Scientist: The target is bacterial Ribonuclease 3: MSDIERLRRAIGFPVRGGGLLNQALTHRSAGAVNYERLEYLGDSVLEFVVSEYLYLRFPHAAEGQLTRTRAQIVKEPTLARVARSLSLGDYLRLGGGELKSGGFDRDSILADALEAIIGAFYLDGGLETAREFVLERFADELEGVDPERVHKDPKTMLQEQLQGRGGALPVYEVAGVSGAAHDQVFVVHCRIPGDDRVFEGEGGSKRKAEQSAAVKALSALSTAERHVRERSA

The starting nanobody, numbered sequentially along its chain, is: QVQLVESGGGMVQPGGSLRLSCAASGFRLSLFDMSWVRRAPGKGPEWVSYIGGPGGKILYADSVKGRFTISRDNAKNTLYLQMNSLKPEDTALYYCARLRFNSFEITYWGQGTQVTVSS

Predicted structure:
Amino acid sequence: MSDIERLRRAIGFPVRGGGLLNQALTHRSAGAVNYERLEYLGDSVLEFVVSEYLYLRFPHAAEGQLTRTRAQIVKEPTLARVARSLSLGDYLRLGGGELKSGGFDRDSILADALEAIIGAFYLDGGLETAREFVLERFADELEGVDPERVHKDPKTMLQEQLQGRGGALPVYEVAGVSGAAHDQVFVVHCRIPGDDRVFEGEGGSKRKAEQSAAVKALSALSTAERHVRERSA
Amino acid sequence: QVQLVESGGGMVQPGGSLRLSCAASGFRLSLFDMSWVRRAPGKGPEWVSYIGGPGGKILYADSVKGRFTISRDNAKNTLYLQMNSLKPEDTALYYCARLRFNSFEITYWGQGTQVTVSS
């Protein structure tokens, strides 16, 4: 039995699929007919199936919660872990240079190949076939998620906390930019109207610096709330 | 590989109770739509009960409403059918089935467990 026949039987891919499974396992370094277009298609299929699952399972979760939860399931480290559970690295076709550099164990290649396999299932057997593959292979990830435990970004959390108190929105201002053009450091100040404090954050982009500043503001508010709770109990 | 193994059948008098079990392997039961289907002697398959994967929607055939309860234990990966107030008409081979998404089309069957209700 060929190596690829072991994978085919393990995942239930039909013999009649011809070269689709072979194509899904072929990195661009190994040929012009490779997994990139299948990966493109498979990414959309995976996103849809996971979105569909989360929508049905968590009917009371807000759109933002569903979106963040989906992102955790479909991100590269997750895909690479699922790909490794199938030992996909053993079946990859890589060009000599890519093989020597360890491409069979690279997260990006493993994730891409898994998405390409999903695309292959879709082309061979339609959405139903692809859905079954995704649900079966992502079962641990799908059952392990809780949309209420997926963290919102700090800026959003701060905004919601202040609005819950009836207060005004936080204000962010760039306080400085330093470093080389390809290695900049942004410094941002976050201010809460009605509060004299300034919360400073840093990051490699304006957005990252704003999030850093929001973390510090949230920490300050959390400490104050804990202190008040302890005194009023 | 998907496998479904039913158990818990047997002979019981009218008005009695039985609890059927279906041990699933090769897939996570909670993610797929599941059904109990029965086949009485000389008859074709009859749908009995349904439990949805996501969302957990439960449906019953009119003939068993109020008497049968479908449930699952995700930790044991096992589907159940609690059958109360059994009637001779309930005599059948009972199958656990995994369904195609949003459909009653069966993609996998178990081997079945016999339920016989007689005096």
């Amino acid at each position: 039995m060929s190596d690829i026949e072991r994978l085919r039987r393990a995942i239930g891919f039909p013999v009649r699929g011809g070269g689709l499974l072979n194509q899904a396992l072929t990195h661009r370094s190994a040929g012009a007919v490779n997994y990139e277009r299948l990966e493109y298609l498979g990414d959309s299929v995976l996103e849809f199936v996971v979105s569909e699952y989360l929508y049905l399972r968590f009917p009371h979760a807000a759109e933002g919660q569903l979106t963040r939860t989906r992102a955790q399931i479909v991100k590269e480290p997750t895909l690479a872990r699922v790909a490794r559970s199938l030992s996909l690295g053993d079946y990859l076709r890589l060009g000599g240079g890519e093989l020597k550099s360890g491409g069979f164990d690279r997260d990006s290649i493993l994730a891409d190949a898994l998405e390409a396999i999903i695309g292959a299932f879709y082309l061979d057997g339609g959405l139903e076939t692809a859905r079954e593959f995704v649900l079966e292979r992502f079962a641990d990830e799908l059952e392990g998620v809780d949309p209420e435990r997926v963290h919102k970004d700090p800026k959003t959390m701060l905004q919601e906390q202040l609005q819950g108190r009836g207060g005004a929105l936080p204000v962010y201002e760039v306080a400085g930019v330093s470093g080389a053009a390809h290695d900049q450091v942004f410094v941002v100040h976050c201010r809460i109207p009605g509060d004299d404090r300034v919360f400073e954050g840093e990051g490699g982009s304006k957005r990252k610096a704003e999030q850093s500043a929001a973390v510090k503001a949230l920490s300050a508010l959390s400490t104050a709330e804990r202190h008040v709770r302890e005194r009023s109990a | 590989q998907v496998q479904l193994v039913e158990s818990g059948g047997g002979m019981v008098q009218p008005g009695g109770s039985l609890r059927l079990s279906c041990a699933a392997s090769g897939f996570r039961l909670s993610l797929f739509d599941m059904s109990w289907v029965r086949r009485a002697p000389g008859k074709g398959p009859e749908w009995v009960s349904y439990i949805g994967g996501p969302g957990g929607k439960i449906l019953y055939a009119d003939s068993v409403k109020g008497r049968f309860t479908i449930s699952r234990d995700n930790a044991k990966n096992t589907l159940y059918l609690q059958m109360n107030s059994l009637k001779p008409e309930d005599t059948a081979l009972y199958y656990c089935a995994r369904l195609r998404f949003n459909s009653f089309e069966i993609t996998y069957w178990g081997q079945g467990t016999q339920v016989t209700v007689s005096s």

Every structure and binding outcome here is computed rather than measured.

The first design has R28Y and R100M. In CDR1, Arg28 forms salt bridges with the target's Asp140 and Glu143, while Arg100 in CDR3 rests against target Glu128. Is binding weaker or stronger?

Colleague: Much weaker, by prediction, with no reliable bound arrangement. Losing two positive charges beside an acidic surface is a plausible cause.

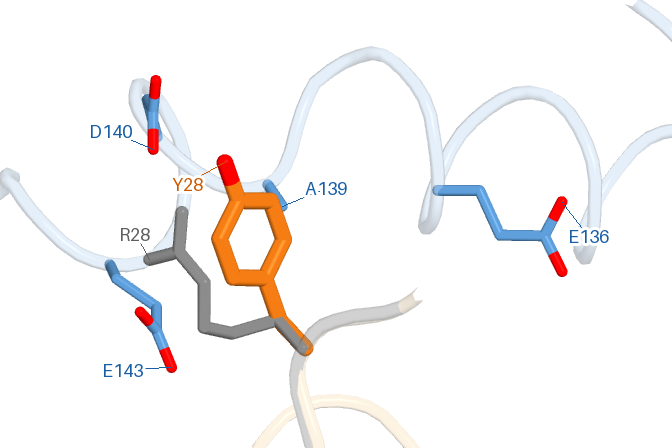
R28Y overlaid on the earlier pose near target Glu136, Ala139, Asp140 and Glu143, with the old side chain gray, the new one orange and target residues blue. The close-ups each come from a single predicted structure, whose polar contacts are dashed; some don't hold up in repeat predictions, and the text doesn't count them.

Scientist: R98H and T107F are both in CDR3. Arg98 pairs with the target's Glu132 and Glu136, and Thr107 grazes that same Glu132. Which way does binding move?

Colleague: Sharply downward in the prediction, and the binder's placement is uncertain. Histidine is shorter and mostly neutral, so it probably cannot keep those salt bridges, though the bulky Phe107 may contribute.

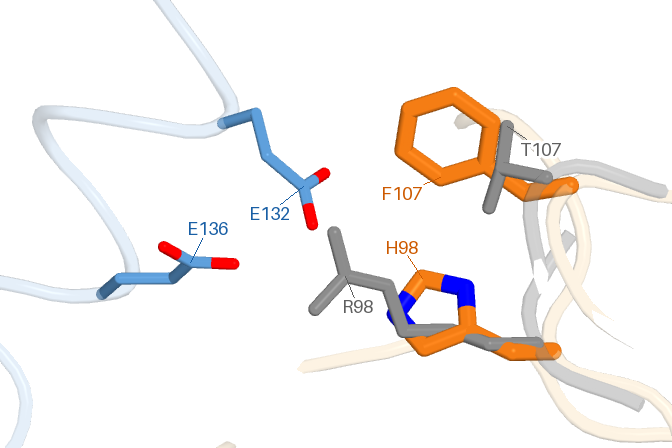
R98H and T107F beside target Glu132 and Glu136.

Scientist: Can R100I with T107V be considered beneficial? These replace the arginine against target Glu128 and the threonine skimming target Glu132.

Colleague: No, predicted binding is about the same, so the start remains the current lead. Ile100 still meets target Glu128, which gains a hydrogen bond from the binder's Phe101 backbone. Val107 makes no lasting contact. The charge at position 100 seems dispensable.

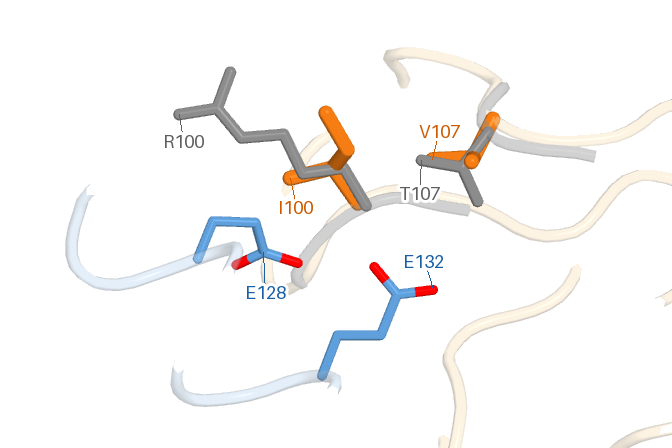
R100I and T107V beside target Glu128 and Glu132.

Scientist: In CDR1, F27H changes a residue brushing target Glu136, and R28K changes the arginine bridging target Asp140 and Glu143. Might this design bind more poorly?

Colleague: Yes, poorer binding is expected, without a dependable pose. Lysine keeps the charge, so either arginine's reach and shape matter or Phe27 helps support the loop.

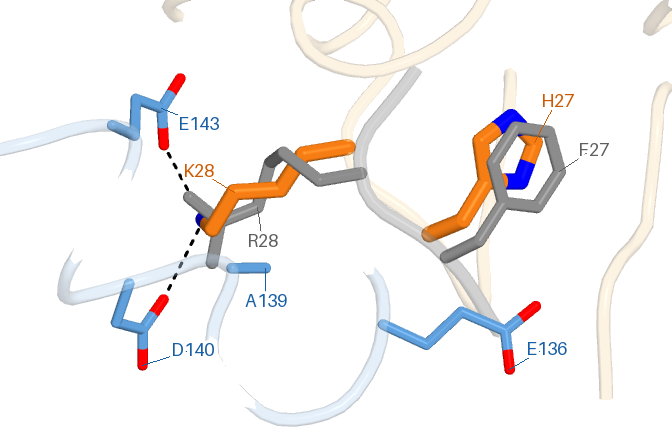
R28K and F27H near target Glu136, Ala139, Asp140 and Glu143.

Scientist: Could G55F with R100N boost binding? Gly55 in CDR2 lightly touches target Leu56 and Arg57, and Arg100 lies on target Glu128.

Colleague: No, predicted binding falls steeply, and no clear pose emerges. Since position 100 tolerates isoleucine, I suspect the loop needs glycine's small size or flexibility, but asparagine could also be responsible.

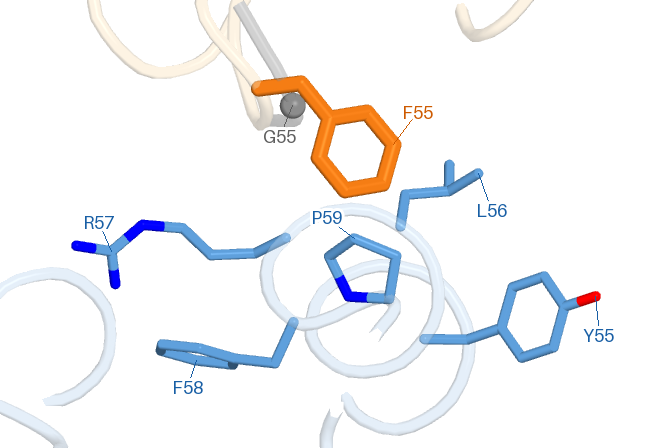
G55F beside the target stretch from Tyr55 to Pro59.

Scientist: R28Q changes the arginine paired with target Asp140 and Glu143. F101M replaces a CDR3 ring lying against target Glu52, Leu56 and Arg131. Weaker or stronger?

Colleague: Far weaker, as modelled, with no trustworthy placement. The design gives up both a charge and a flat packing surface, and either loss could matter.

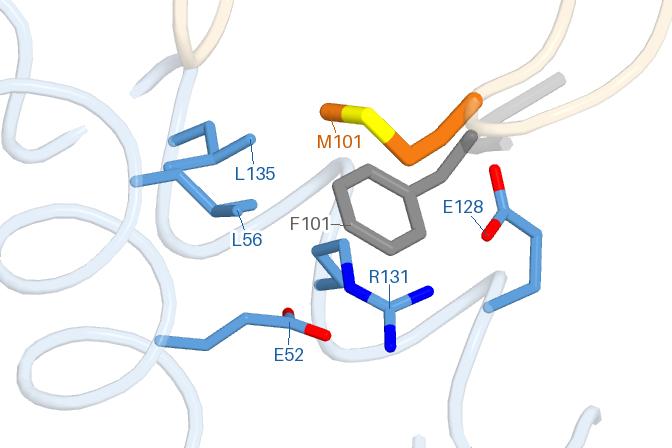
F101M among target Glu52, Leu56, Glu128, Arg131 and Leu135.

Scientist: R28L alters that same arginine, and S30R replaces a CDR1 serine hydrogen-bonded to target Glu143. In which direction does binding change?

Colleague: It is predicted to drop a long way, leaving the pose unresolved. An arginine two positions along apparently cannot make up for the original salt bridges and serine's short hydrogen bond.

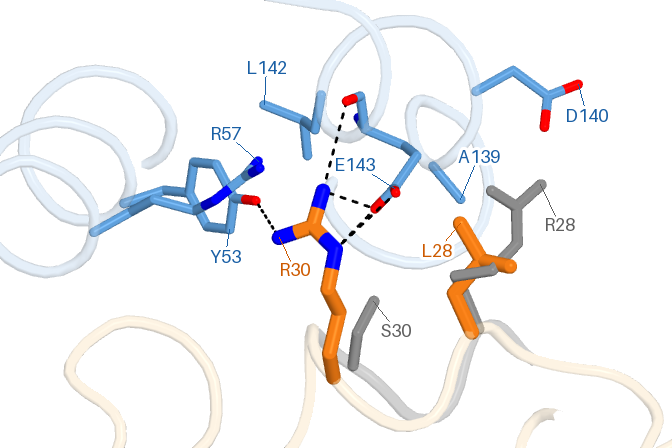
R28L and S30R near target Tyr53, Arg57, Asp140 and Glu143.

Scientist: Is F32K with F101M beneficial? Phe32 in CDR1 sits against target Glu132, Leu135 and Glu136, while Phe101 covers the patch around target Leu56.

Colleague: No, it is predicted to be very detrimental, with no convincing complex. Lysine might seem suited to those glutamates, but their carbon stems and the leucine may favor a ring. Losing Phe101 prevents a firm assignment.

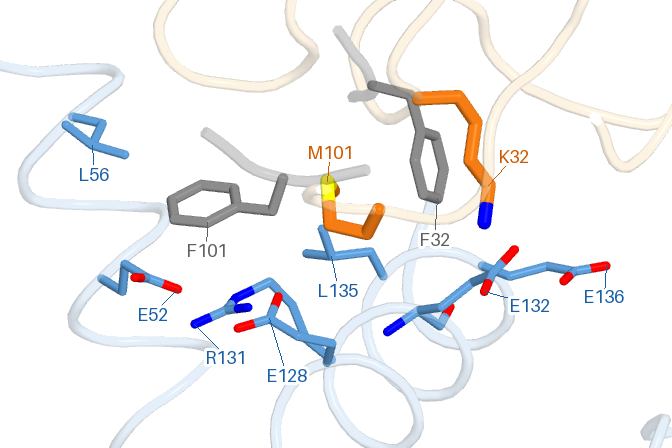
F101M and F32K near target Glu52, Leu56, Glu132, Leu135 and Glu136.

Scientist: Might F32V and F101H, replacing the same two rings, give poorer binding?

Colleague: Yes, much poorer binding is expected, again with uncertain placement. Valine is smaller and histidine more polar, which suggests that at least one site needs a large hydrophobic side chain.

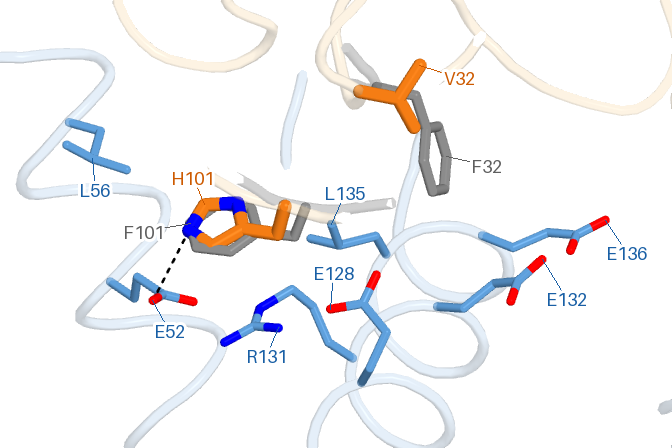
F101H and F32V near target Glu52, Leu56, Glu132, Leu135 and Glu136.

Scientist: Could R100Y with I106V raise affinity? Arg100 contacts target Glu128, while Ile106, also in CDR3, has no consistent target partner.

Colleague: Yes, predicted binding rises greatly, and this becomes the current lead. The binder adopts a different pose, with Tyr100 against target Leu56 and Val106 still lacking a regular contact. An aromatic ring on leucine is the likelier explanation, although the mutations are not tested separately.

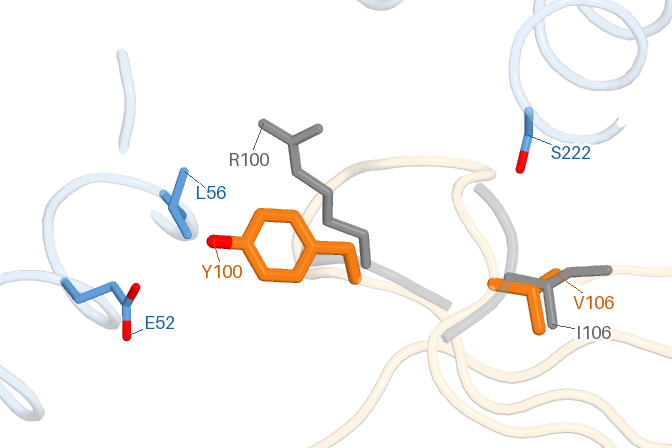
R100Y and I106V, with the old binder overlaid on the new pose and target Glu52, Leu56 and Ser222 drawn.

Scientist: On that lead come F27R and L31R in CDR1. Phe27 grazes target Glu132 and Glu136. Leu31 nestles among target Tyr53, Leu135, Ala139, Leu142 and Glu143, and its backbone hydrogen-bonds to target Arg57 and Glu143. Weaker or stronger?

Colleague: Much weaker in the prediction, with no credible pose. Burying a charge in the largely hydrophobic pocket around position 31 is probably costly, and Arg27 may add to the damage.

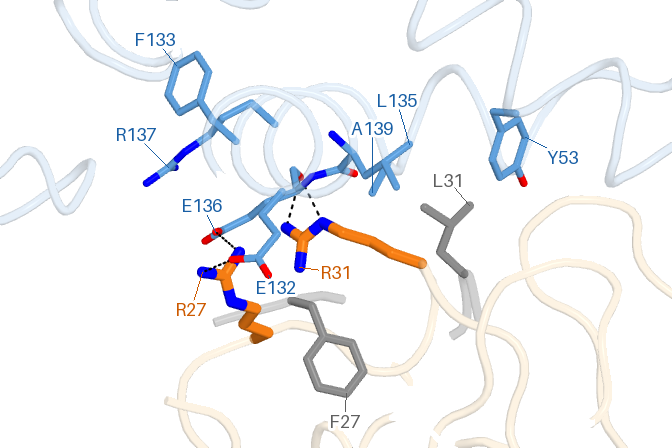
L31R and F27R near target Tyr53, Glu132, Leu135, Glu136 and Ala139.

Scientist: Also in CDR1, G26Q replaces a glycine just reaching target Glu136, and F32L replaces the ring now resting on target Leu135. Which way does binding go?

Colleague: Steeply downward, as computed, and the binder cannot be placed reliably. Leucine remains hydrophobic, so ring shape may matter at position 32, unless glutamine is the problem.

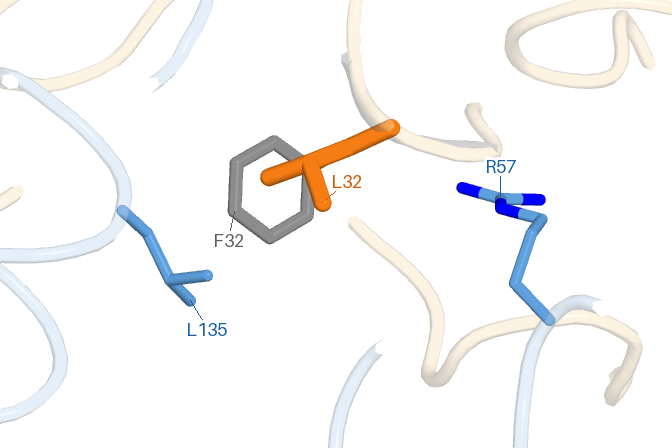
F32L overlaid on the earlier pose beside target Arg57 and Leu135.

Scientist: Can F32Y with S103H be regarded as beneficial? Phe32 contacts target Leu135, while Ser103 in CDR3 has no stable target contact.

Colleague: No, it is predicted to be strongly detrimental. Tyr32 keeps that contact, but the pose shifts. Target Glu143 gains packing from the binder's Arg28 but loses both Leu31's backbone hydrogen bond and its contact with Pro54 in CDR2. The binder's Tyr100 also leaves target Leu56. Either the added hydroxyl or the larger histidine may push the binder out of register.

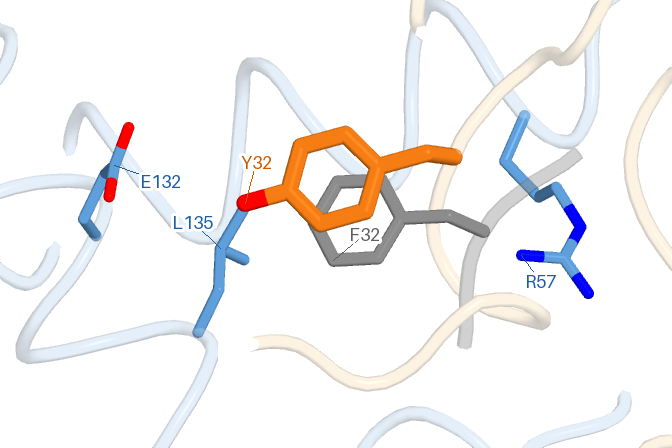
F32Y beside target Arg57, Glu132 and Leu135.

Scientist: L31Y changes the leucine in the hydrophobic pocket, and Y100H changes the tyrosine on target Leu56. Might binding be poorer?

Colleague: Yes, far poorer binding is expected, with no well-defined complex. Tyrosine may be too large for the pocket, while histidine offers the target's leucine less hydrophobic surface.

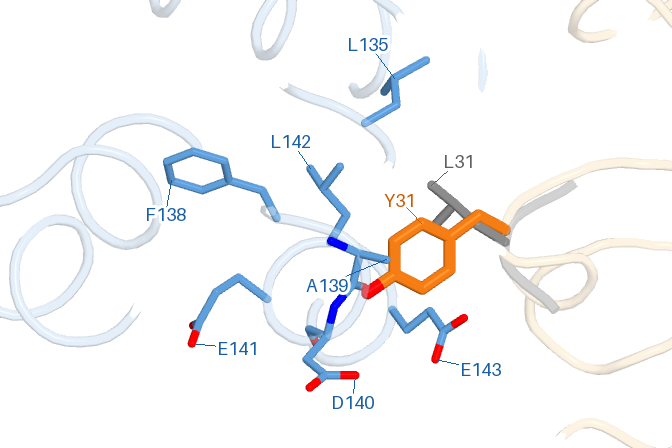
L31Y overlaid on the earlier pose near target Leu135, Ala139, Leu142 and Glu143.

Scientist: Could G26R with F104T boost binding? Gly26 only brushes target Glu136, and Phe104 in CDR3 has no persistent target contact.

Colleague: Yes, predicted binding improves, making this the current lead. Arg26 hydrogen-bonds to the backbone of target Arg9 and Ala10, despite the like charge of target Arg137 nearby. Those added bonds plausibly explain the gain, though Thr104, with no regular contact itself, could act indirectly.

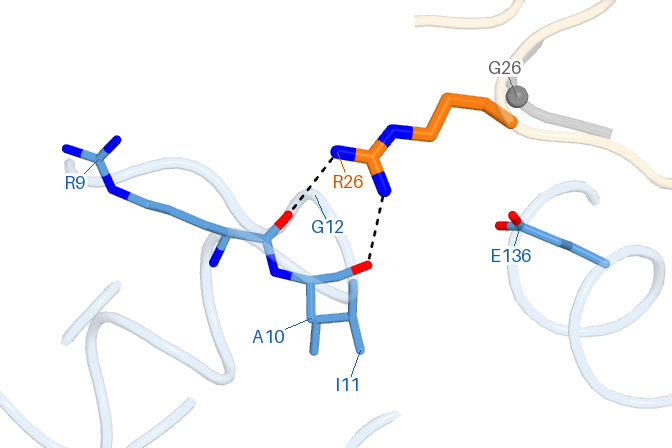
G26R near target Arg9, Ala10, Ile11, Gly12 and Glu136.

Scientist: Weaker or stronger with L29V and Y100R? Leu29 in CDR1 has no consistent target partner. Tyr100 lies on target Leu56 and now also hydrogen-bonds to target Glu52.

Colleague: Weaker, by prediction. Arg100 returns to target Glu128 and the pose shifts. The binder's Arg28, Phe32 and Pro54 gain contacts with target Glu143, Glu136 and Tyr53, respectively. However, its Arg26 loses the backbone bonds, and its framework Val2 leaves target Glu132. Tyr100 may hold the orientation that Arg26 needs, though Val29 could also alter the loop.

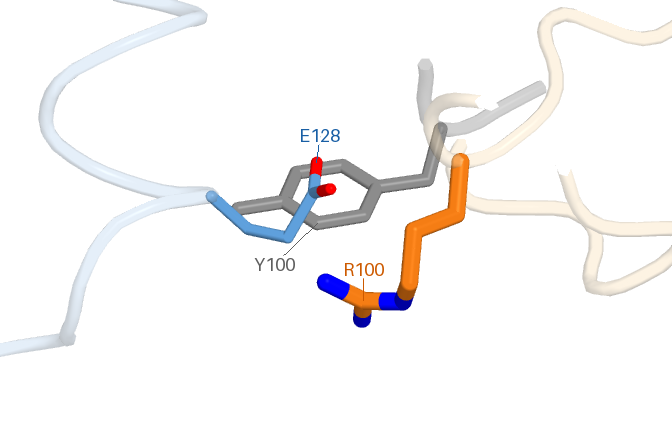
Y100R beside target Glu128, with the old binder overlaid on the new pose.

Scientist: R26G replaces the arginine bonded to target Arg9 and Ala10, and Y100R replaces the tyrosine on target Glu52 and Leu56. What is the direction of any change?

Colleague: Downward, by a large predicted margin. Gly26 merely grazes target Glu136, Arg100 meets target Glu128, and the pose shifts. The binder's Phe27 and Phe32 settle against target Glu136, with Phe32 also reaching target Glu132 as Val2 leaves it. Its Leu31 loses target Leu142 and the backbone bond to target Arg57. Since Val106 and Thr104 remain, this points to Arg26 and Tyr100 together as the main source of the lead's advantage.

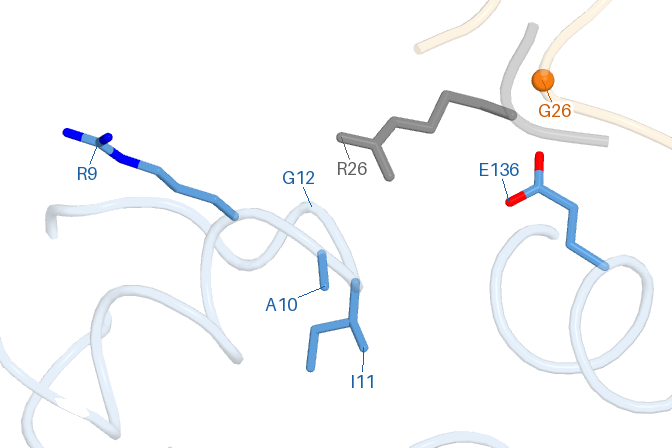
R26G near target Arg9, Ala10, Ile11, Gly12 and Glu136.

Scientist: Which design ranks best overall?

Colleague: The one carrying G26R, R100Y, F104T and I106V. It is predicted to bind far better than the start, with moderate confidence in the modelled interface. Its sequence is: QVQLVESGGGMVQPGGSLRLSCAASRFRLSLFDMSWVRRAPGKGPEWVSYIGGPGGKILYADSVKGRFTISRDNAKNTLYLQMNSLKPEDTALYYCARLYFNSTEVTYWGQGTQVTVSS

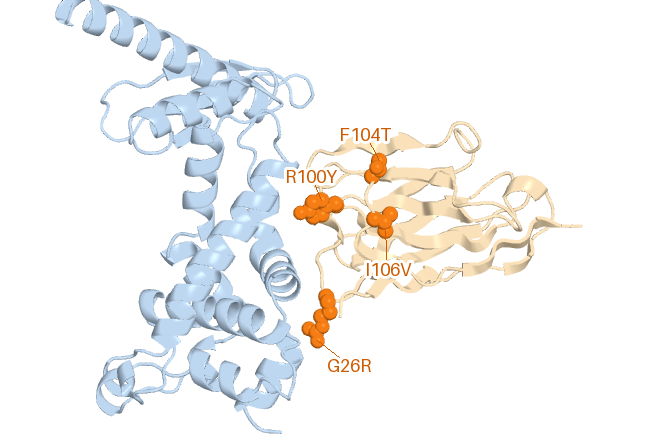
The whole final complex, with the target pale blue, the binder pale orange and the side chains that differ from the start as orange spheres.

Scientist: What does this target want from a binder?

Colleague: The predictions favor a closely fitted hydrophobic center. The binder's Leu31 fills the pocket lined by target Tyr53, Leu135, Ala139 and Leu142. Its Phe32 covers target Leu135, and its Phe101 spans target Tyr53, Leu56, Arg57 and Leu135. Tyrosine at position 100 offers a ring to target Leu56 and a hydrogen bond to target Glu52.

Around that center, they favor matched polar partners. The binder's Arg28, Arg98 and Asp33 form salt bridges with target Asp140, Glu132 and Arg57, respectively. Its Ser30 hydrogen-bonds to target Glu143, while its Arg26 and Asn102 reach the target's backbone.

They disfavor designs that put charge or extra bulk at position 31, enlarge Gly55, or replace Arg28, Phe32, Arg98 or Phe101, even with similar side chains. Because the mutations come in pairs, each warning about a single position remains an inference.